An aspartate lies on a helical face of the target, one turn beyond a pair of phenylalanines and one turn short of an arginine, so that charged and oily side chains meet in a small space. The target is a terminase small subunit from an unclassified member of the Caudoviricetes, possibly a single domain of that protein, and the binder is a helical miniprotein of 94 residues.

Target sequence: MQIAGSAVEHAEKHHAYIDGRSARTIRGMIRGALKVQADISASITDEDTRKEFDEIFAEDVARAESAAALMTGAMEREGASE

Starting binder sequence: MRRERERLERVAREIERQVEELREERRSSRSRRSRLPPEVREELYEIAEDIGEGAIRRYRIVMRAAGGDPRLYRLGIQLLELKKQIIRRIARVL

Backbone model:
Amino acid sequence: MQIAGSAVEHAEKHHAYIDGRSARTIRGMIRGALKVQADISASITDEDTRKEFDEIFAEDVARAESAAALMTGAMEREGASE
Amino acid sequence: MRRERERLERVAREIERQVEELREERRSSRSRRSRLPPEVREELYEIAEDIGEGAIRRYRIVMRAAGGDPRLYRLGIQLLELKKQIIRRIARVL
């Protein structure tokens, strides 16, 4: 059985000196951006244009996640919830 | 329909301005208020600039693909507004 234990405990193992509230907000905005990017891709009718858009999309996700990880403070920082 | 296109163009210029401001601040040497390690701060600058440049590339694709379709312009605006906010949030810790 494969447990999707992708619970992001990376912040627990890395002590980033960044405000945890800002990191959580950025992650929420990343989820919103991913949905909008998928809607745009679905609305592009030209296949070559859509492929170009989709390639950039993967890069942005990786960069945004890196920013969120760097901005995450120690896991002991106070967020909205634990 | 021209309104949505113009608004998308405006948000793109706002992002370009954000990136230019980040580049200028990055070049002015030491951060006055940042308590981040220098290597983390440099990486956050690079990430924020990359997000901004990526947003501009997406803006250009949307402008090519929309062909006057107001829905695609509106989606582009939503996307760029979100990326603008992400950049702003990163900039707040620099």

The aspartate is the target's Asp60, and its neighbours are Phe53, Phe57 and Arg63. The binder meets the target through its second and third helices and the loop before them. Each candidate carries one or two mutations and is compared with the parent, the best design up to that point. All structures and changes in binding described here come from computation, and none has been measured.

The first candidate carries D50E, in the binder's second helix, and scores level with the parent. Asp50 rests against the target's Arg63 and forms a salt bridge with it, and Glu50 does the same. Arginine is long and flexible, so it can probably accommodate the extra methylene without gain or cost.

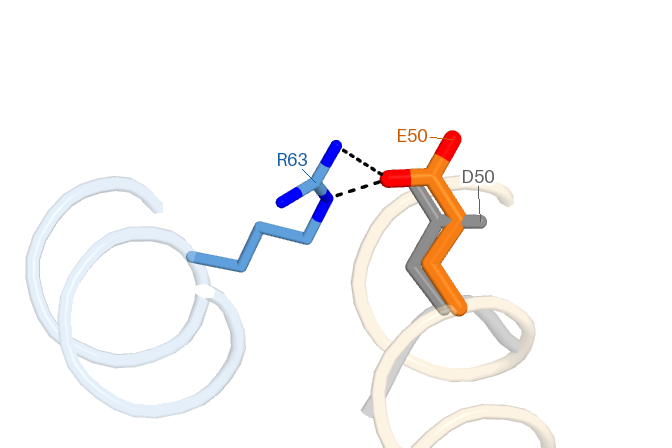
D50E beside the target's Arg63, with the old binder laid onto the new pose, the old side chain in gray, the new one in orange and the target's residue in blue. Only one of the repeated predictions is pictured each time, with dashes for its possible hydrogen bonds; the text follows the consensus of the predictions, so the two can differ.

With Q78E, in the third helix, predicted binding is unchanged. Gln78 and Glu78 both lie against the target's Val36. The two side chains have nearly the same shape, and valine offers no partner for an amide or a carboxylate, so the contact presumably depends on the carbon atoms they share.

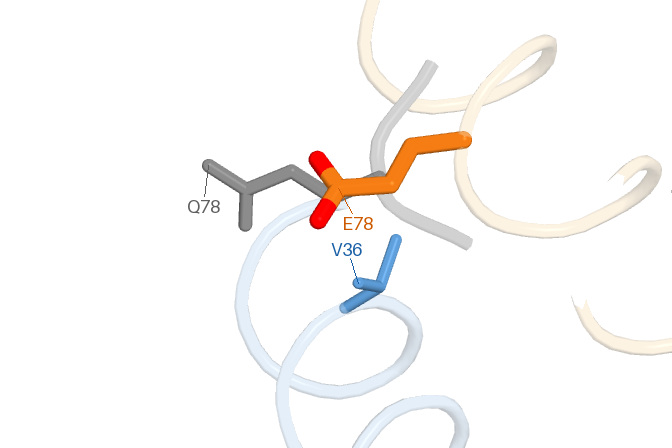
Q78E with the target's Val36.

The neighbouring mutation L79F also makes no appreciable difference to the score. Leu79 touches the target's Ala33, Gln37 and Ile40, and the phenyl ring keeps these while reaching Val36 and Phe57. Elsewhere the binder's Leu44 and Ile47 pick up contacts with Ala67 and Arg63, but its Asp50 stops packing against Arg63, its Val62 leaves Ile40 and its Arg58 loses a hydrogen bond to Gln37. The ring appears to fit at the price of adjustments that offset its wider reach.

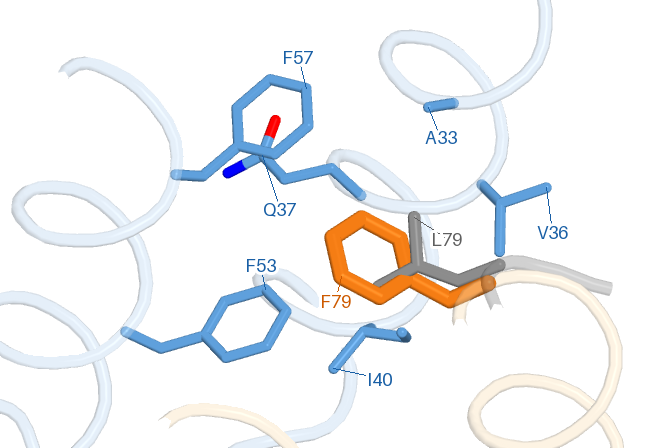
L79F among the target's Ala33, Val36, Gln37, Ile40, Phe53 and Phe57.

I61V shortens a side chain in the second helix, and the candidate is predicted to bind about as well as the parent. Valine packs against the target's Glu52 and Phe53, just as isoleucine does. Both are nonpolar and branched at the beta carbon, which seems sufficient here.

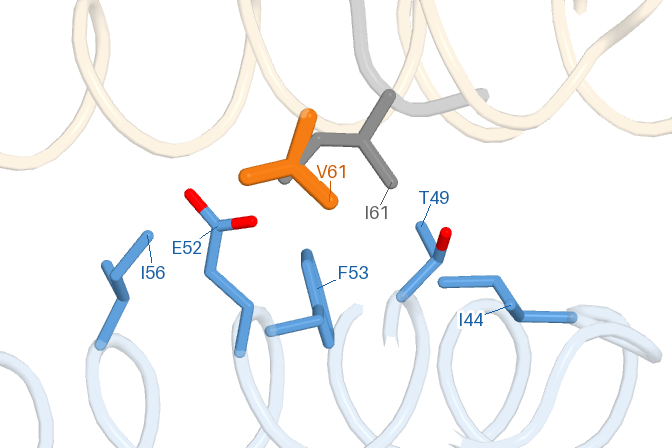
I61V with the target's Ile44, Thr49, Glu52, Phe53 and Ile56.

When L44A in the second helix is combined with L79K in the third, the modelled interface deteriorates. The binder's Leu44 covers the target's Leu70 and Met71, whereas alanine only grazes Leu70. Lys79 stays against the target's Gln37 and Ile40, hydrogen bonds to Gln37 and forms a salt bridge with Asp60, but gives up Ala33. The new polar interactions probably fail to repay the lost hydrophobic packing and the cost of taking a charge out of water. Neither mutation is tested alone, so their shares of the loss are unknown.

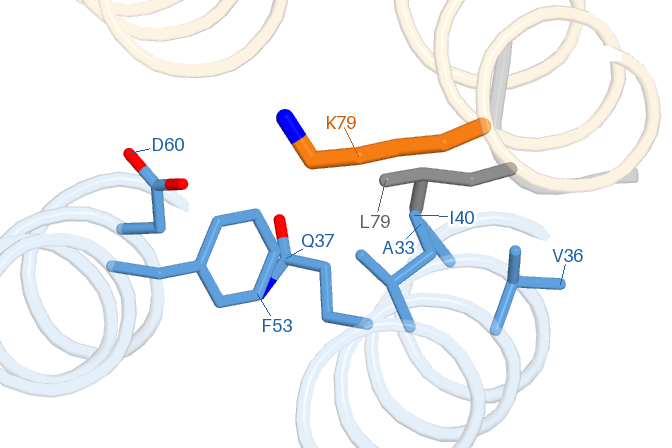
L79K with the target's Ala33, Val36, Gln37, Ile40, Phe53 and Asp60.

L72F, in the third helix, is neither superior nor inferior by the score. Leucine sits on the target's Ile40, while phenylalanine lies a turn further along, on Ser43 and Ile44. The binder's Ala65 loses its own contact with Ile44, and other contacts shift in both directions. One patch of hydrophobic contact seems to have been traded for another of similar worth.

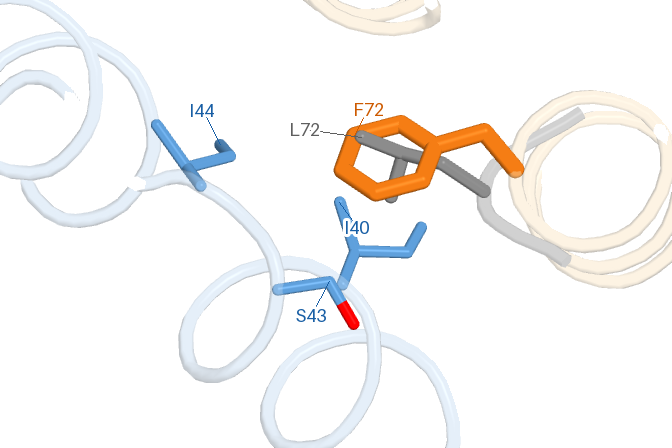
L72F with the target's Ile40, Ser43 and Ile44.

L72Y, at the same position, scores below the parent. Tyrosine leaves the target's Ile40 and touches only Ser43. Amid several other shifts, the binder's Arg58 loses its hydrogen bond to the backbone of Ile56 and its packing against Asp60. Tyrosine differs from phenylalanine only by a hydroxyl, which may keep the ring from settling on Ile44. Taken together, the variants suggest that position 72 does best when it covers one of the two target isoleucines.

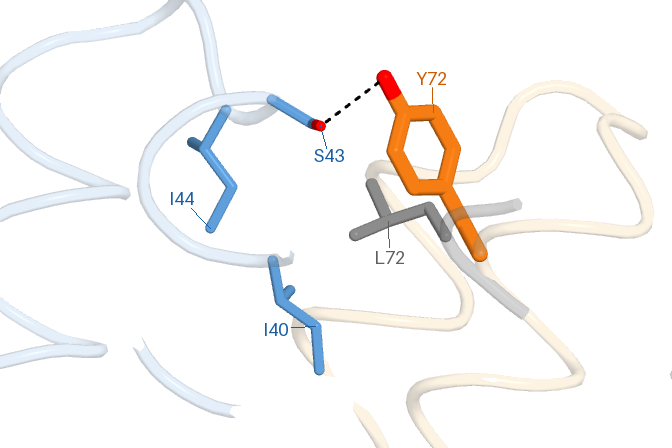
L72Y with the target's Ile40, Ser43 and Ile44.

The candidate with I51F, in the second helix, shows no real change in predicted binding. Ile51 only brushes the target's Arg63 and Ala64, and Phe51 finds no consistent contact at all. There is little to lose in this parent, and a larger side chain adds nothing unless it reaches the target.

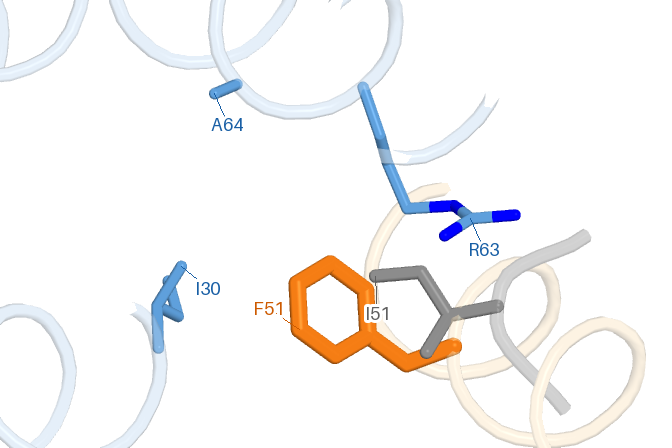
I51F near the target's Ile30, Arg63 and Ala64.

The pair I61K and L79N is predicted to bind far worse. In the parent, Ile61 packs against the target's Glu52 and Phe53, and Leu79 against Ala33, Gln37 and Ile40. The mutant cannot be placed on the target with any confidence, so its contacts cannot be interpreted. A plausible cause is the loss of a nonpolar side chain from each binding helix at once. This agrees with the tolerance of valine at 61 and phenylalanine at 79, although it does not show which mutation matters more.

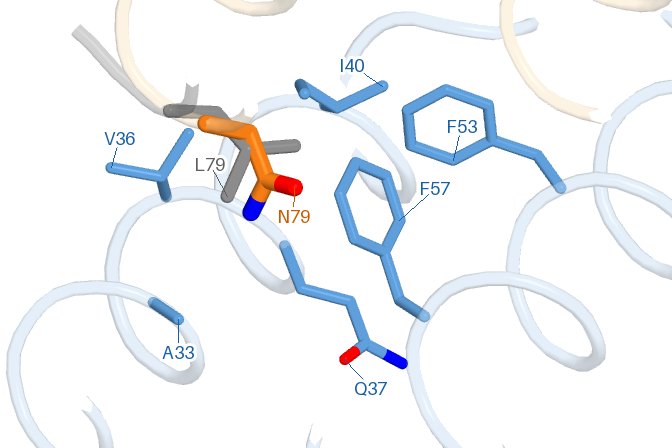
L79N with the target's Ala33, Val36, Gln37, Ile40, Phe53 and Phe57.

L36F, in the binder's loop, leaves the score essentially where it was. Leu36 lies against the target's Tyr17, and Phe36 lies against Met71 instead. Either partner offers a hydrophobic surface, and the exchange appears to be an even one.

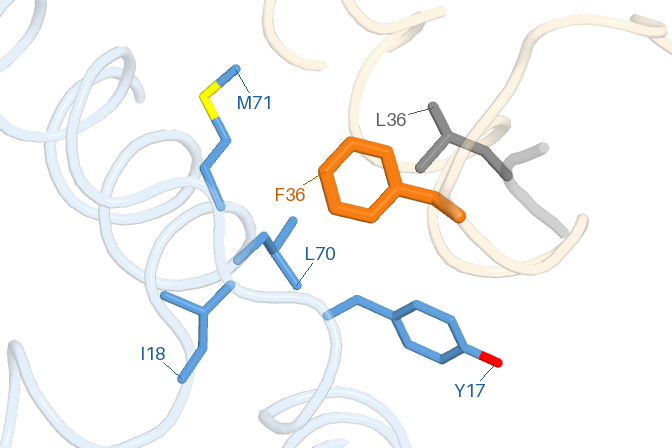
L36F with the target's Tyr17, Ile18, Leu70 and Met71.

R89E reverses a charge late in the third helix, and the modelled interface improves. Glutamate keeps the arginine's packing against the target's Thr25, Ile26 and Met29 and adds a hydrogen bond to Ser22. A carboxylate is a good acceptor for a serine hydroxyl, making this bond a likely source of the gain. The binder's Leu44 and Ile47 also reach Ala67 and Arg63, but they do so in L79F and L72Y without net benefit. The R89E candidate becomes the parent.

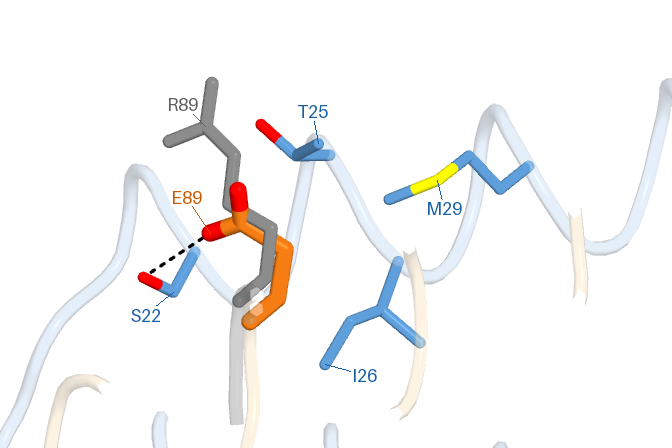
R89E with the target's Ser22, Thr25, Ile26 and Met29.

R58E, made in the second helix of this new parent, gives stronger predicted binding. Arg58 packs against the target's Phe53, Ile56, Phe57 and Asp60, hydrogen bonds to the backbone of Ile56 and forms a salt bridge with Asp60. Glu58 keeps the three hydrophobic partners, loses both polar interactions and puts a negative charge near Asp60. These local changes do not explain the improvement. Elsewhere, however, the binder's Ile51 now meets Asp60, its Leu72 meets Ser43 and its Lys83 meets Phe57, so the smaller side chain may let the helices seat more closely. R58E is carried forward along with R89E.

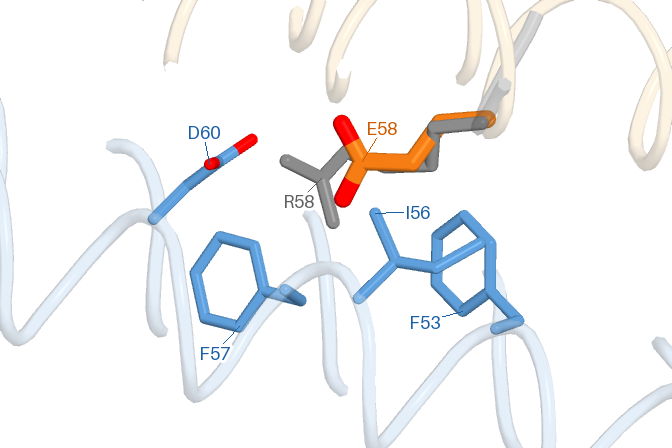
R58E with the target's Phe53, Ile56, Phe57 and Asp60.

For L82I, in the third helix, the score is about the same as the parent's. Leucine lies over the target's Met29, Gly32 and Ala33, and isoleucine retains Met29 and Ala33. The small glycine and alanine leave a shallow surface that apparently accepts either isomer.

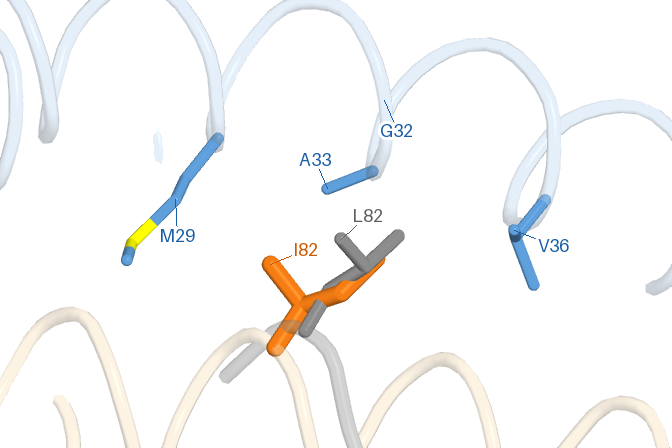
L82I with the target's Met29, Gly32, Ala33 and Val36.

D50S removes a charge from the second helix and is predicted to bind no better and no worse. Serine still touches the target's Arg63 but cannot form the salt bridge. Since aspartate, glutamate and serine all serve, this ion pair probably contributes little, as is common when water competes for both charges.

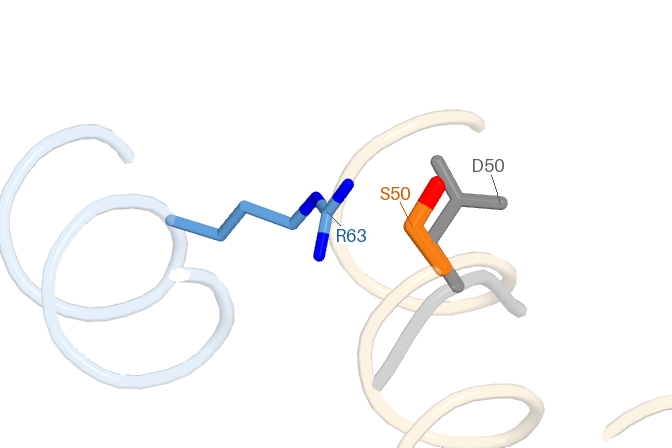
D50S with the target's Arg63.

One turn away, I47N also ties with the parent. Ile47 packs against the target's Arg63, Ser66 and Ala67. Asparagine keeps Arg63 and hydrogen bonds to Ser66, while the binder's Arg35 and Ile51 lose touch with Tyr17 and Asp60, respectively. The hydrogen bond may compensate for the lost packing, which would explain why a polar residue is tolerated on this partly polar surface.

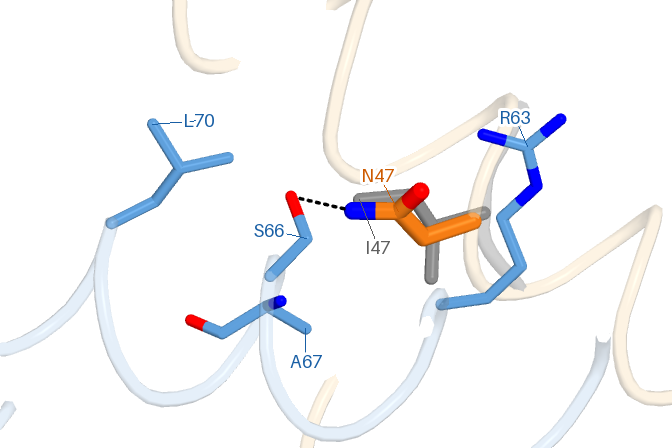
I47N with the target's Arg63, Ser66, Ala67 and Leu70.

The candidate combining R35P in the loop with K83E in the third helix scores above the parent. Arg35 lies against the target's Tyr17, whereas Pro35 lies against Lys13. Lys83 touches the target's Phe57 and forms a salt bridge with Asp60, whereas Glu83 leaves Phe57 and stays against Asp60 despite their like charges. The binder also gains a backbone hydrogen bond between its Ala55 and Asp60 and a contact between its Ile86 and Ala64, and it loses the salt bridge from Asp50 to Arg63. Proline may stiffen the loop, or the helices may sit more favorably, but the gain cannot be assigned to either mutation alone. Both pass into the new parent.

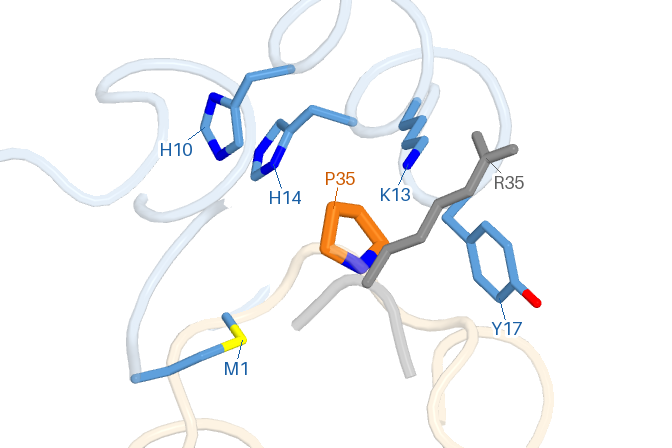
R35P with the target's Met1, His10, Lys13, His14 and Tyr17, the old binder laid onto the new pose.

Q78E, tried again in this background, has no clear effect on predicted binding. Glutamate touches the target's Val36 as glutamine does, and the binder's Glu83 no longer packs against Asp60. Adding a negative charge is evidently not a benefit in itself, and Gln78 stays.

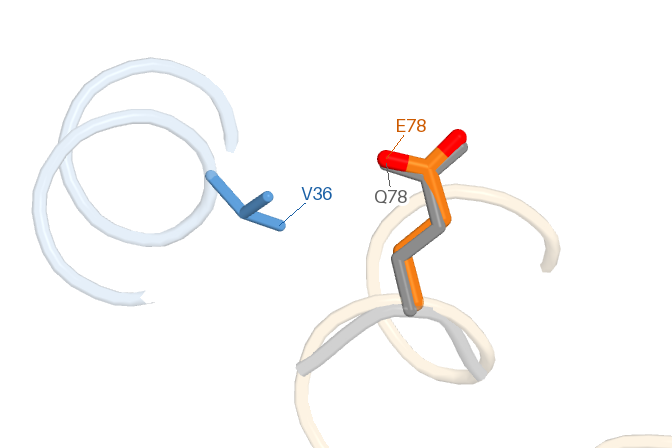
Q78E with the target's Val36.

The best design therefore carries R35P, R58E, K83E and R89E. It scores far above the starting binder, and its interface is modelled with confidence.

Final binder sequence: MRRERERLERVAREIERQVEELREERRSSRSRRSPLPPEVREELYEIAEDIGEGAIREYRIVMRAAGGDPRLYRLGIQLLELEKQIIREIARVL

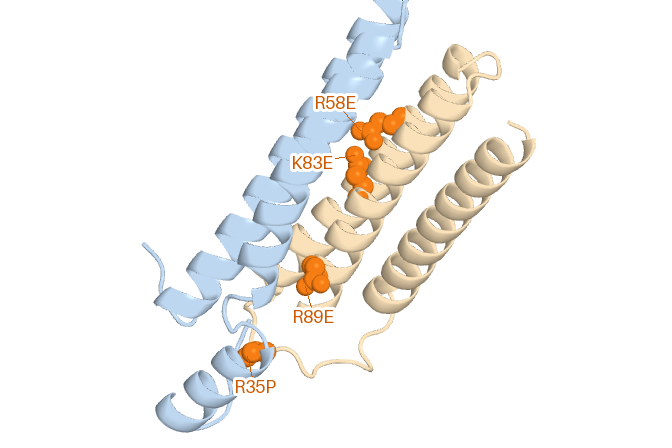
The final complex, with the target in pale blue, the binder in pale orange and the side chains that differ from the start as orange spheres.

For this target, the predictions favor a binder that lays nonpolar side chains along its helices. Binder position 79 takes leucine or phenylalanine against the target's Ala33 and Ile40, position 61 takes isoleucine or valine against Phe53, and position 82 takes leucine or isoleucine against Met29 and Ala33. Position 72 suits leucine or phenylalanine, covering Ile40 or Ile44, and position 44 is best left as leucine against Leu70. The binder's Leu75, Ile86, Ile90 and Val93 extend this surface, though they are not varied here.

Among the polar positions, the predictions favor glutamate at 89, where it hydrogen bonds to the target's Ser22, and at 58, where it packs against Phe53, Ile56 and Phe57. Glutamate at 83 is favored in company with proline at 35. Salt bridges to the target's Asp60 and Arg63 appear dispensable, and binder positions 36, 47, 50, 51 and 78 tolerate the substitutions tried. The changes to avoid are tyrosine at 72 and a polar or charged residue at 79 combined with the loss of the hydrophobic side chain at 44 or 61.